Researcher: The starting design is an antibody Fv against a PaaD-like protein (DUF59) from Methanosarcinaceae, involved in Fe-S cluster assembly.

Target sequence: MRGDGTIVTKEEVIEVLKTCYDPEIPINIIDLGLVYGVEVERDRVQIKMTLTMPGCPMGELIIENVKRKVEAIEGVKEAKIELVWDPPWTPERISEEAMKRITK

Starting design: VH: EVQLVQSGAEVKKPGESLKISCKGSGYKVTVYYIGWVRQMPGKGLEWMGMILMLFSIIRYSPSFQGQVTISADKSITTAYLQWSSLKASDTAMYYCARDPNQLPPGSTAPWGQGTLVTVSS VL: DIVMTQTPLSSPVTLGQPASISCRSSQSLQQYDGTTWLSWLQQRPGQPPRLLIYKASNRASGVPDRFSGSGAGTDFTLKISRVEAEDVGVYYCMQGYEMPYTFGGGTKVEIK

Predicted starting complex, target first:
Amino acid sequence: MRGDGTIVTKEEVIEVLKTCYDPEIPINIIDLGLVYGVEVERDRVQIKMTLTMPGCPMGELIIENVKRKVEAIEGVKEAKIELVWDPPWTPERISEEAMKRITK
Amino acid sequence: EVQLVQSGAEVKKPGESLKISCKGSGYKVTVYYIGWVRQMPGKGLEWMGMILMLFSIIRYSPSFQGQVTISADKSITTAYLQWSSLKASDTAMYYCARDPNQLPPGSTAPWGQGTLVTVSS
Amino acid sequence: DIVMTQTPLSSPVTLGQPASISCRSSQSLQQYDGTTWLSWLQQRPGQPPRLLIYKASNRASGVPDRFSGSGAGTDFTLKISRVEAEDVGVYYCMQGYEMPYTFGGGTKVEIK
């Protein structure tokens, strides 16, 4: 709970997630389609996400950066990242807007 | 039908260049990784690297980094493996294969039929 | 690099009897959600490799149900419940947990 009594919103978390990027594809993780779910319970955030492939050496750094940035939001005490591999990510999960920027 | 079809066998001399191909069809080829695998005569399998055609993302095994070039032409759904200067030790069978890590349940990842490369003086 | 160790090197089997092939990885191939990046391949004489099993236990489309994969962490097994003549060949495990992807040394299955 924040100092004014409000609770962090899912929208606020998503805006922060849009500042997190894949190290090889210059698209934020929301537009890239890596985030499968965001749940907010008072001061705790749970994020269900994947990576573009298993075995990427930068994968742990992405997860750590996401956790750090979300926990920096006022009113968030803990962020838990659930890394999942089913369904697998493919480039088809990229948002239409981001895909247009890549293919123009 | 989901398949990968490779270019034909090659007989070359040391120092010559070579580019072999792997054409995918029957699925959305450009959005799935294709790997290259070497099998030296009488030996096991060695992963050389992989490519995702849509973004031109290329990954090399450290053992093959700088030894070969992986590339693709996504407009014809074709991946390539290329040597600028062949050595006798490059004599091997070369396979392309779809990466199984992205497979949904109840599917498969095809392998190409192989391209035999023979390098001899 | 993850080292993949297969045993036995050779497995002569009487037709119709079971065969069991072991693969051990130098580190766990299992993600937090339980996903395990282990595949089994079959290479019949003179043929390209063929995917049999992916994610440790999922049988690829078109693979007979006499083939099964099991295991977790670092220890994996491919079983053939009743070996047929067409099963002669070399079997490889392959890890896709981290690059470079690596294979076991192979197990030759042959009819004695």

How does it sit on the target?

Modeller: It has no dependable predicted placement. All the structures and outcomes here are computed, with no affinity measurements behind them. Binder residues carry H: for the heavy chain or L: for the light, and unprefixed residues are the target's. Numbering is sequential along each chain, following no antibody scheme.

Researcher: Does L:Q31Y impair binding to the target?

Modeller: Yes, predicted binding is impaired. A flexible amide in CDR-L1 becomes a bulky aromatic ring, but neither version is placed reliably, so contacts cannot explain the drop. The starting design remains the current lead.

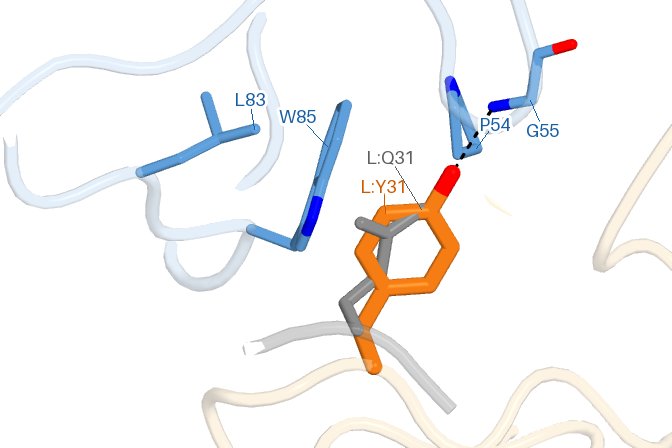
L:Q31Y, with the old side chain in gray, the new one in orange, and target Pro54, Gly55, Leu83 and Trp85 in blue. Only one of the repeated predictions is pictured each time, with dashes for its possible hydrogen bonds; the text follows the consensus of the predictions, so the two can differ.

Researcher: How does H:K28Y alter the interaction?

Modeller: The modelled interaction is diminished, and the mutation is dropped. It removes a positive charge from CDR-H1, though with both placements uncertain, the loss cannot be tied to a target partner.

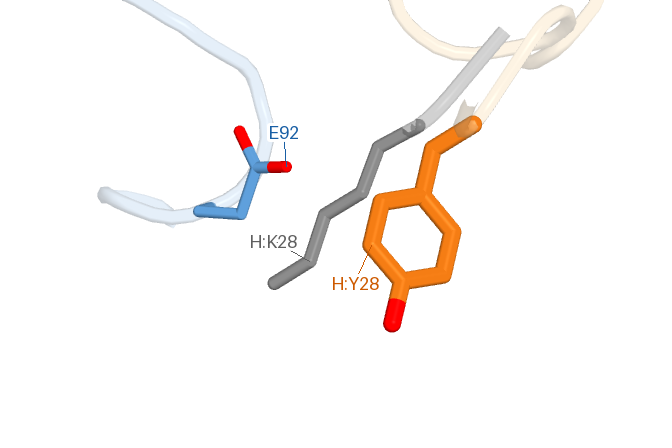
H:K28Y, shown with target Glu92.

Researcher: Does H:R59Y help or hurt?

Modeller: It helps, by the prediction. The previously unsettled binder now has a definite placement, with H:Tyr59 of CDR-H2 hydrogen bonding to Glu24 and resting against Glu24 and Met53. The benefit could come from removing a long, charged arginine as much as from adding tyrosine. This variant becomes the current lead.

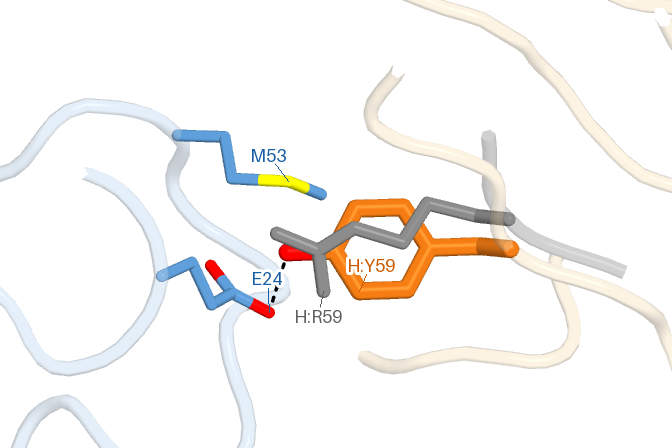
H:R59Y, shown with target Glu24 and Met53.

Researcher: Is binding worse or better with H:V31L?

Modeller: Neither; predicted binding is about unchanged. Valine and leucine at this CDR-H1 position both lie against Pro91, so the extra carbon finds no new partner. Elsewhere, packing is lost between H:Lys28 and Glu92, H:Phe55 and Pro91, and H:Tyr59 and Glu24. The current lead keeps valine.

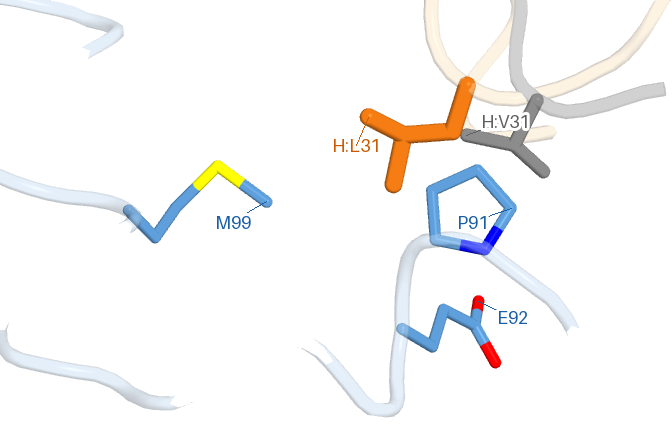
H:V31L, shown with target Pro91, Glu92 and Met99.

Researcher: True or false: L:Q31I would boost affinity.

Modeller: False; computed affinity falls sharply. In the current lead, L:Gln31 rests on Trp85, whereas with isoleucine the binder has no reliable placement. Since tyrosine also fares worse, this site probably prefers a slender, polar side chain to a branched or aromatic one. Glutamine stays.

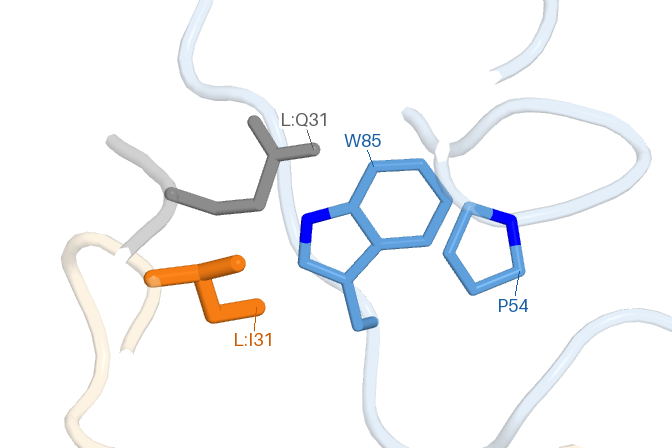
L:Q31I, shown with target Pro54 and Trp85.

Researcher: Is H:V31Y a favourable change for binding?

Modeller: Yes, it is predicted to be highly favourable. Valine reaches only Pro91, while tyrosine covers both Pro91 and Glu92 in a target helix. A broad, flat ring plausibly fits the proline and the glutamate's methylenes better than valine or leucine can. H:Ile57 also gains contact with Glu24, while H:Phe55 leaves Pro91. The mutation joins H:R59Y in the current lead.

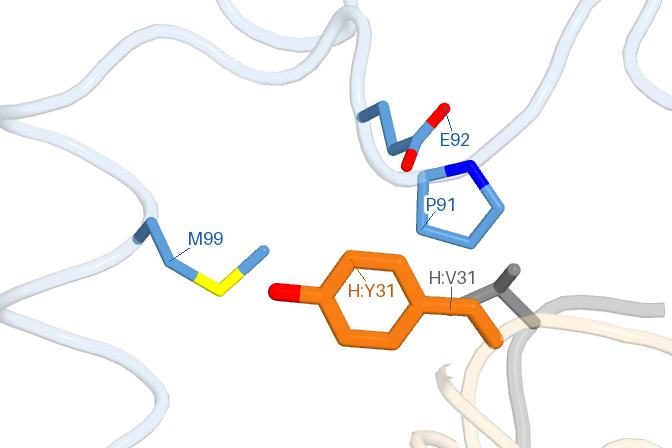
H:V31Y, shown with target Pro91, Glu92 and Met99.

Researcher: Does L:D33F impair binding?

Modeller: Yes, modelled binding is severely impaired. L:Asp33 in CDR-L1 sits against Val84 and Trp85 and hydrogen bonds to the Trp85 backbone. Phenylalanine cannot make that bond and meets Glu82 and Leu83 instead, while L:Gln31 loses its own hydrogen bond to Trp85. The loop seems to lose its polar anchoring, and aspartate is retained.

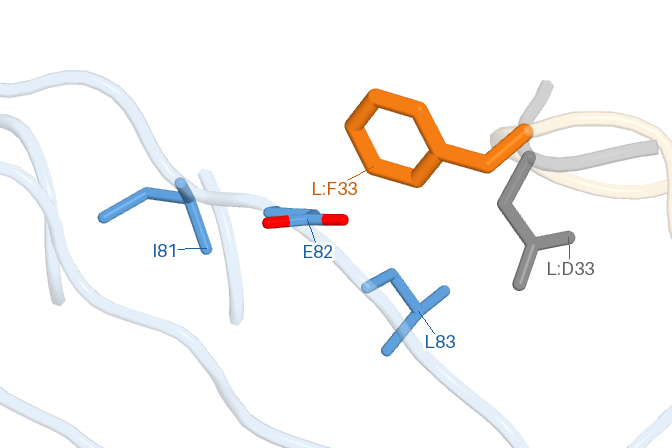
L:D33F, with the old binder overlaid on the new pose, shown with target Ile81, Glu82 and Leu83.

Researcher: What does H:I57T do to the interaction?

Modeller: It diminishes the predicted interaction. H:Ile57 in CDR-H2 touches Glu24 and Ile25, but the smaller, more polar threonine keeps only Glu24. Losing the hydrophobic contact with Ile25 is the likely cost, and a new contact between H:Asn101 and Pro54 does not make up for it. Isoleucine stays.

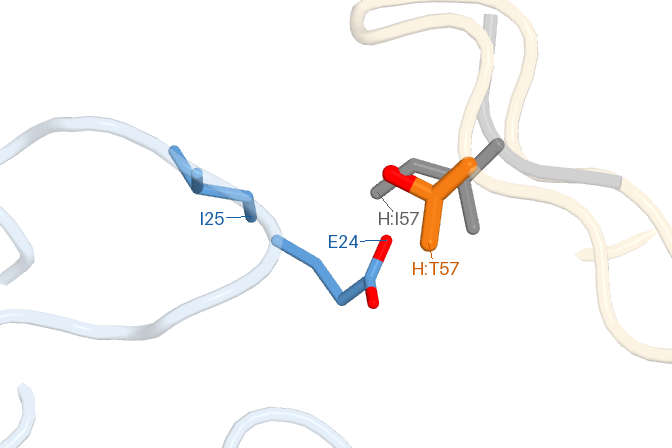
H:I57T, shown with target Glu24 and Ile25.

Researcher: Does H:Y32P help or hurt?

Modeller: It hurts predicted binding badly. H:Tyr32 in CDR-H1 leans on Thr90, whereas proline only grazes Trp89. Its neighbour H:Tyr31 comes off Pro91 and Glu92, and H:Gln102 loses its hydrogen bond to the Trp89 backbone. Proline restricts the main chain and may reshape the loop. H:Tyr33 gains a hydrogen bond to the Thr52 backbone, H:Leu54 meets Ile102 and H:Phe55 meets Leu32, apparently without compensating. The mutation is dropped.

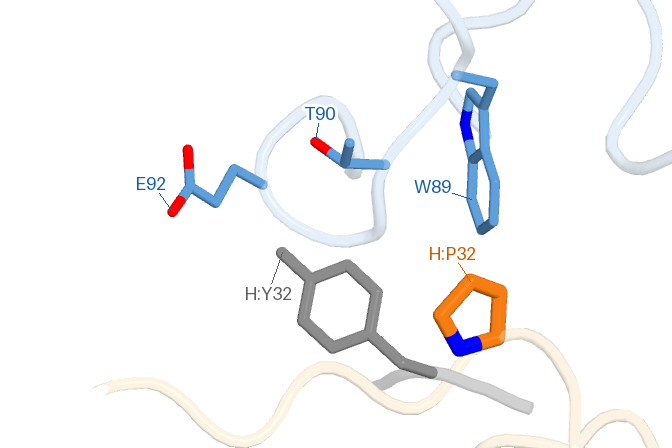
H:Y32P, shown with target Trp89, Thr90 and Glu92.

Researcher: True or false: H:K28Y, now made on the current lead, would boost affinity.

Modeller: False; expected affinity drops steeply. Here H:Lys28 lies along Glu92 and forms a salt bridge with it, while the uncharged tyrosine hardly reaches that residue. The lost charge pairing probably explains the result, despite an added contact between H:Asn101 and Pro54. Lysine stays.

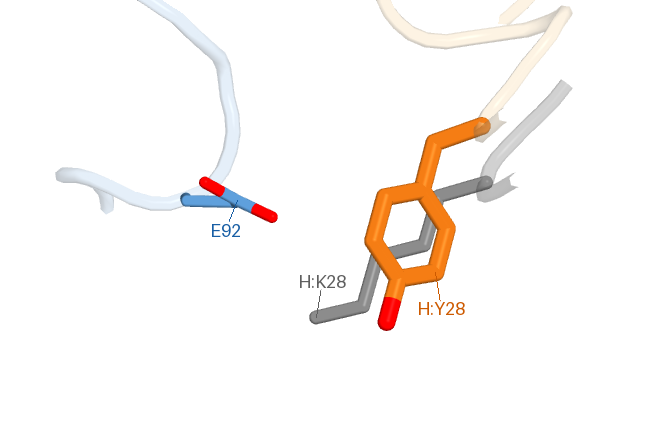
H:K28Y in this trial, shown with target Glu92.

Researcher: Could you say whether H:F55L is favourable?

Modeller: Yes, the prediction is favourable. H:Phe55 in CDR-H2 contacts Ile25, Ile27, Ile94 and Ile102. Leucine keeps the last two and trades the others for Trp89. Its smaller size may let the loop settle differently on this hydrophobic surface: H:Leu52 now meets Trp89, H:Leu54 meets Ile102, and H:Tyr33 hydrogen bonds to Thr52. Glu24 loses its contact with H:Ile57 and its hydrogen bond with H:Tyr59. The mutation is carried into the current lead.

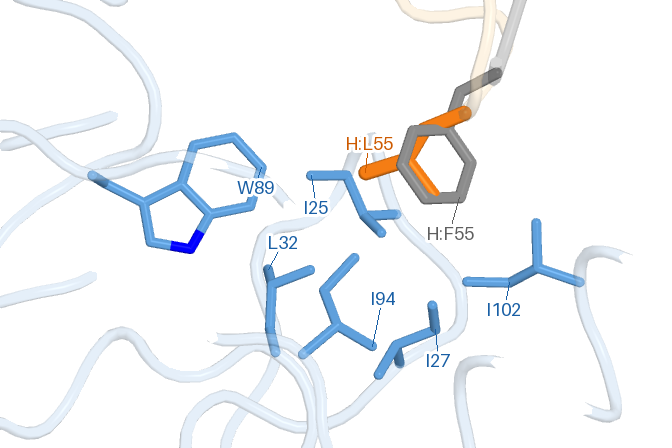
H:F55L, shown with target Ile25, Ile27, Leu32, Trp89, Ile94 and Ile102.

Researcher: Does H:Q102L impair binding?

Modeller: No; predicted binding is left about intact. H:Gln102 in CDR-H3 hydrogen bonds to the Trp89 backbone, while leucine instead nestles against Met53, Pro54 and Pro88. H:Tyr32 also loses contact with Thr90. The nonpolar gains seem to balance the losses, and the current lead keeps glutamine.

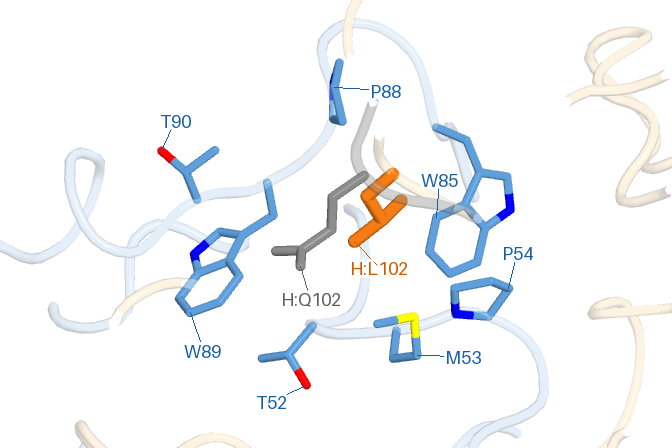
H:Q102L, shown with target residues including Met53, Pro54, Pro88 and Trp89.

Researcher: How does H:Y31R alter the interaction?

Modeller: The computed interaction is greatly diminished. Arginine still touches Pro91 and forms a salt bridge with Glu92, but lacks tyrosine's packing against that glutamate. The ring's broad surface appears to be worth more than a charge here, perhaps because Glu92 already has H:Lys28 as a partner. Tyrosine stays.

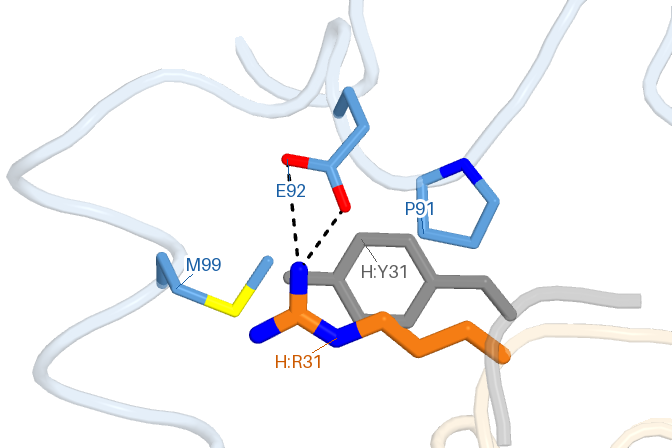
H:Y31R, shown with target Pro91, Glu92 and Met99.

Researcher: Does L:W37F help or hurt?

Modeller: It helps modelled binding. Both rings at this CDR-L1 position contact Pro54 and Trp85, so their direct partners do not explain the gain. The smaller ring may give nearby residues room to adjust: L:Asp33 gains contact with Val84, and H:Gln102 meets Pro54 while giving up its hydrogen bond to the Trp89 backbone. The current lead takes on this mutation.

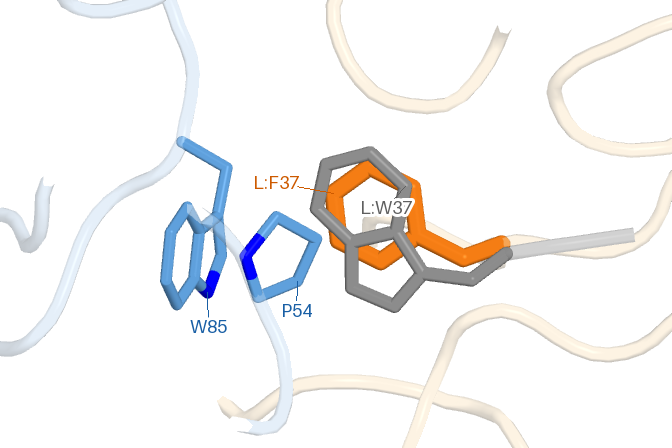
L:W37F, shown with target Pro54 and Trp85.

Researcher: Is binding worse or better with L:D33L?

Modeller: Worse, in the prediction. Leucine is close to aspartate in size but holds no lasting contact, giving up Val84, Trp85 and the backbone hydrogen bond. H:Gln102 gains hydrogen bonds to the Thr52 and Trp89 backbones, while H:Tyr33 loses its packing against Thr52. Taken with the phenylalanine trial, this suggests the site needs a small hydrogen bond acceptor. Aspartate stays.

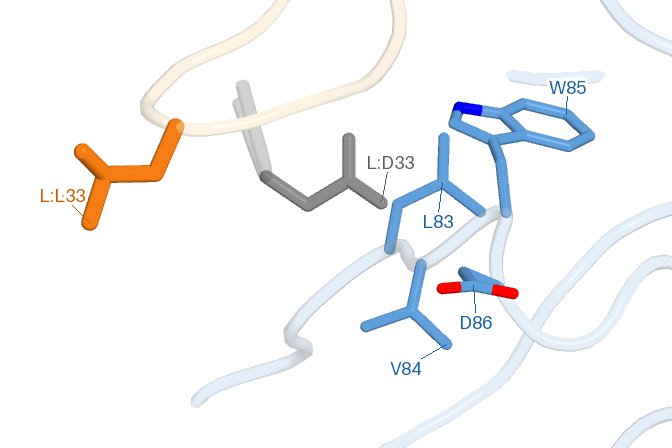
L:D33L, shown with target Leu83, Val84, Trp85 and Asp86.

Researcher: True or false: H:Y59L would boost affinity.

Modeller: False; predicted affinity stays roughly level. H:Tyr59 now rests on Cys56 and Pro57, whereas leucine has no consistent partner, and the backbone hydrogen bond between L:Tyr97 and Gly55 also disappears. The contacts do not explain why this costs so little. It does hint that H:R59Y helps largely by removing arginine, although the surrounding design has changed since that trial. Tyrosine is kept.

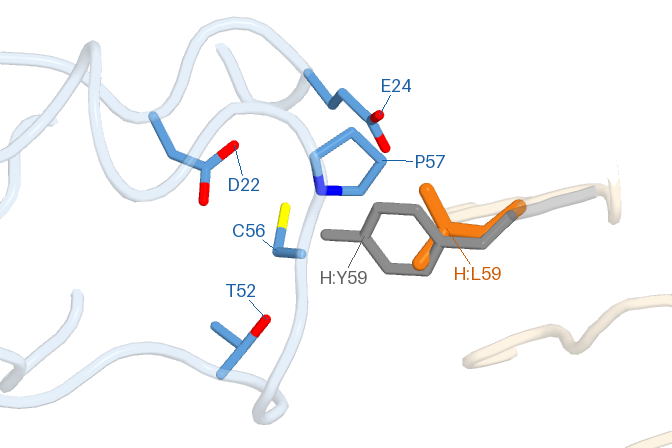
H:Y59L, shown with target Asp22, Glu24, Thr52, Cys56 and Pro57.

Researcher: Is L:F37G a favourable change?

Modeller: No, it is computed to be unfavourable. Glycine has no side chain to replace the ring against Pro54 and Trp85. L:Thr35 also leaves Trp85, and H:Gln102 leaves Pro54 and Pro88, though it regains its bond to the Trp89 backbone and H:Asn101 meets Met53. The site seems to need filling, with phenylalanine a better fit than tryptophan. The current lead is unchanged.

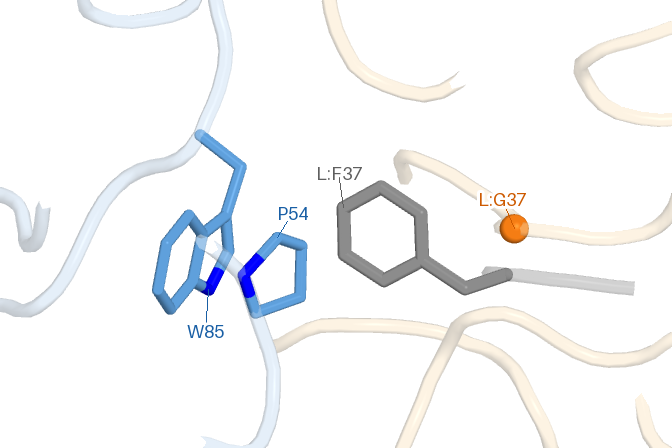
L:F37G, shown with target Pro54 and Trp85.

Researcher: Does L:E98Q impair binding?

Modeller: No; expected binding is essentially intact. Glutamate and glutamine at this CDR-L3 position both merely brush Gly55, so the charge probably matters little. H:Gln102 loses contact with Met53 at no evident cost. The mutation is not carried forward.

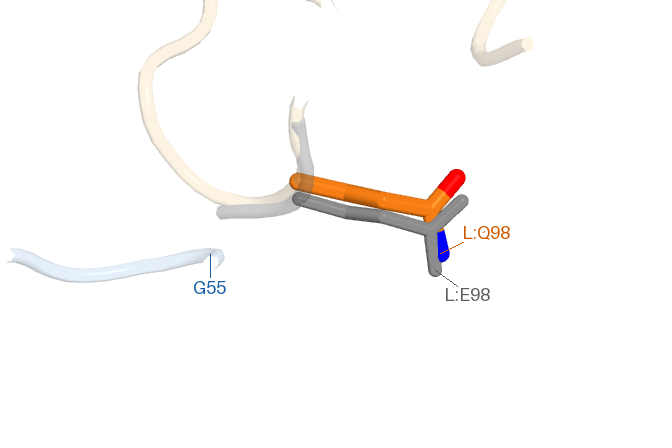
L:E98Q, shown with target Gly55.

Researcher: Which variant ranks best overall?

Modeller: The one combining H:V31Y, H:F55L, H:R59Y and L:W37F. It is predicted to bind far better than the starting design, with a confidently modelled interface.

Its sequence: VH: EVQLVQSGAEVKKPGESLKISCKGSGYKVTYYYIGWVRQMPGKGLEWMGMILMLLSIIYYSPSFQGQVTISADKSITTAYLQWSSLKASDTAMYYCARDPNQLPPGSTAPWGQGTLVTVSS VL: DIVMTQTPLSSPVTLGQPASISCRSSQSLQQYDGTTFLSWLQQRPGQPPRLLIYKASNRASGVPDRFSGSGAGTDFTLKISRVEAEDVGVYYCMQGYEMPYTFGGGTKVEIK

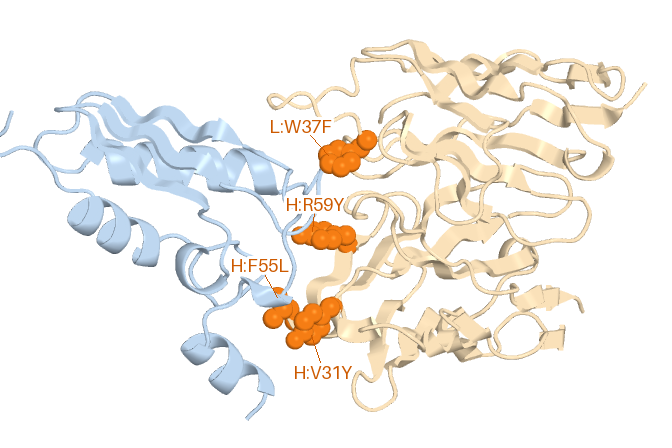
The whole final complex, with the target in pale blue, the binder in pale orange, and side chains that differ from the start as orange spheres.

Researcher: What does this target want from a binder?

Modeller: At the Pro91 and Glu92 helix, the predictions favour an aromatic ring at H:31 and a positive charge at H:28. Around Trp85 they favour the polar L:Gln31 and L:Asp33, with a medium-sized ring at L:37 that also reaches Pro54. CDR-H2 suits aliphatic side chains: leucine at H:55 against Ile94 and Ile102, and isoleucine at H:57 against Ile25.

H:Leu52 and H:Leu54 extend that hydrophobic surface, while H:Tyr33, L:Met99 and L:Tyr101 hold the target loop from Thr52 to Pro57, though no trial tests these directly. Leucine is tolerated at H:59 and H:102, as is glutamine at L:98.

The predictions argue against hydrophobic replacements at L:31 and L:33, tyrosine at H:28, arginine at H:31 or H:59, proline at H:32, threonine at H:57 and glycine at L:37. Overall, they favour keeping the polar anchors and fitting each packing side chain to its space, which does not always mean the largest one.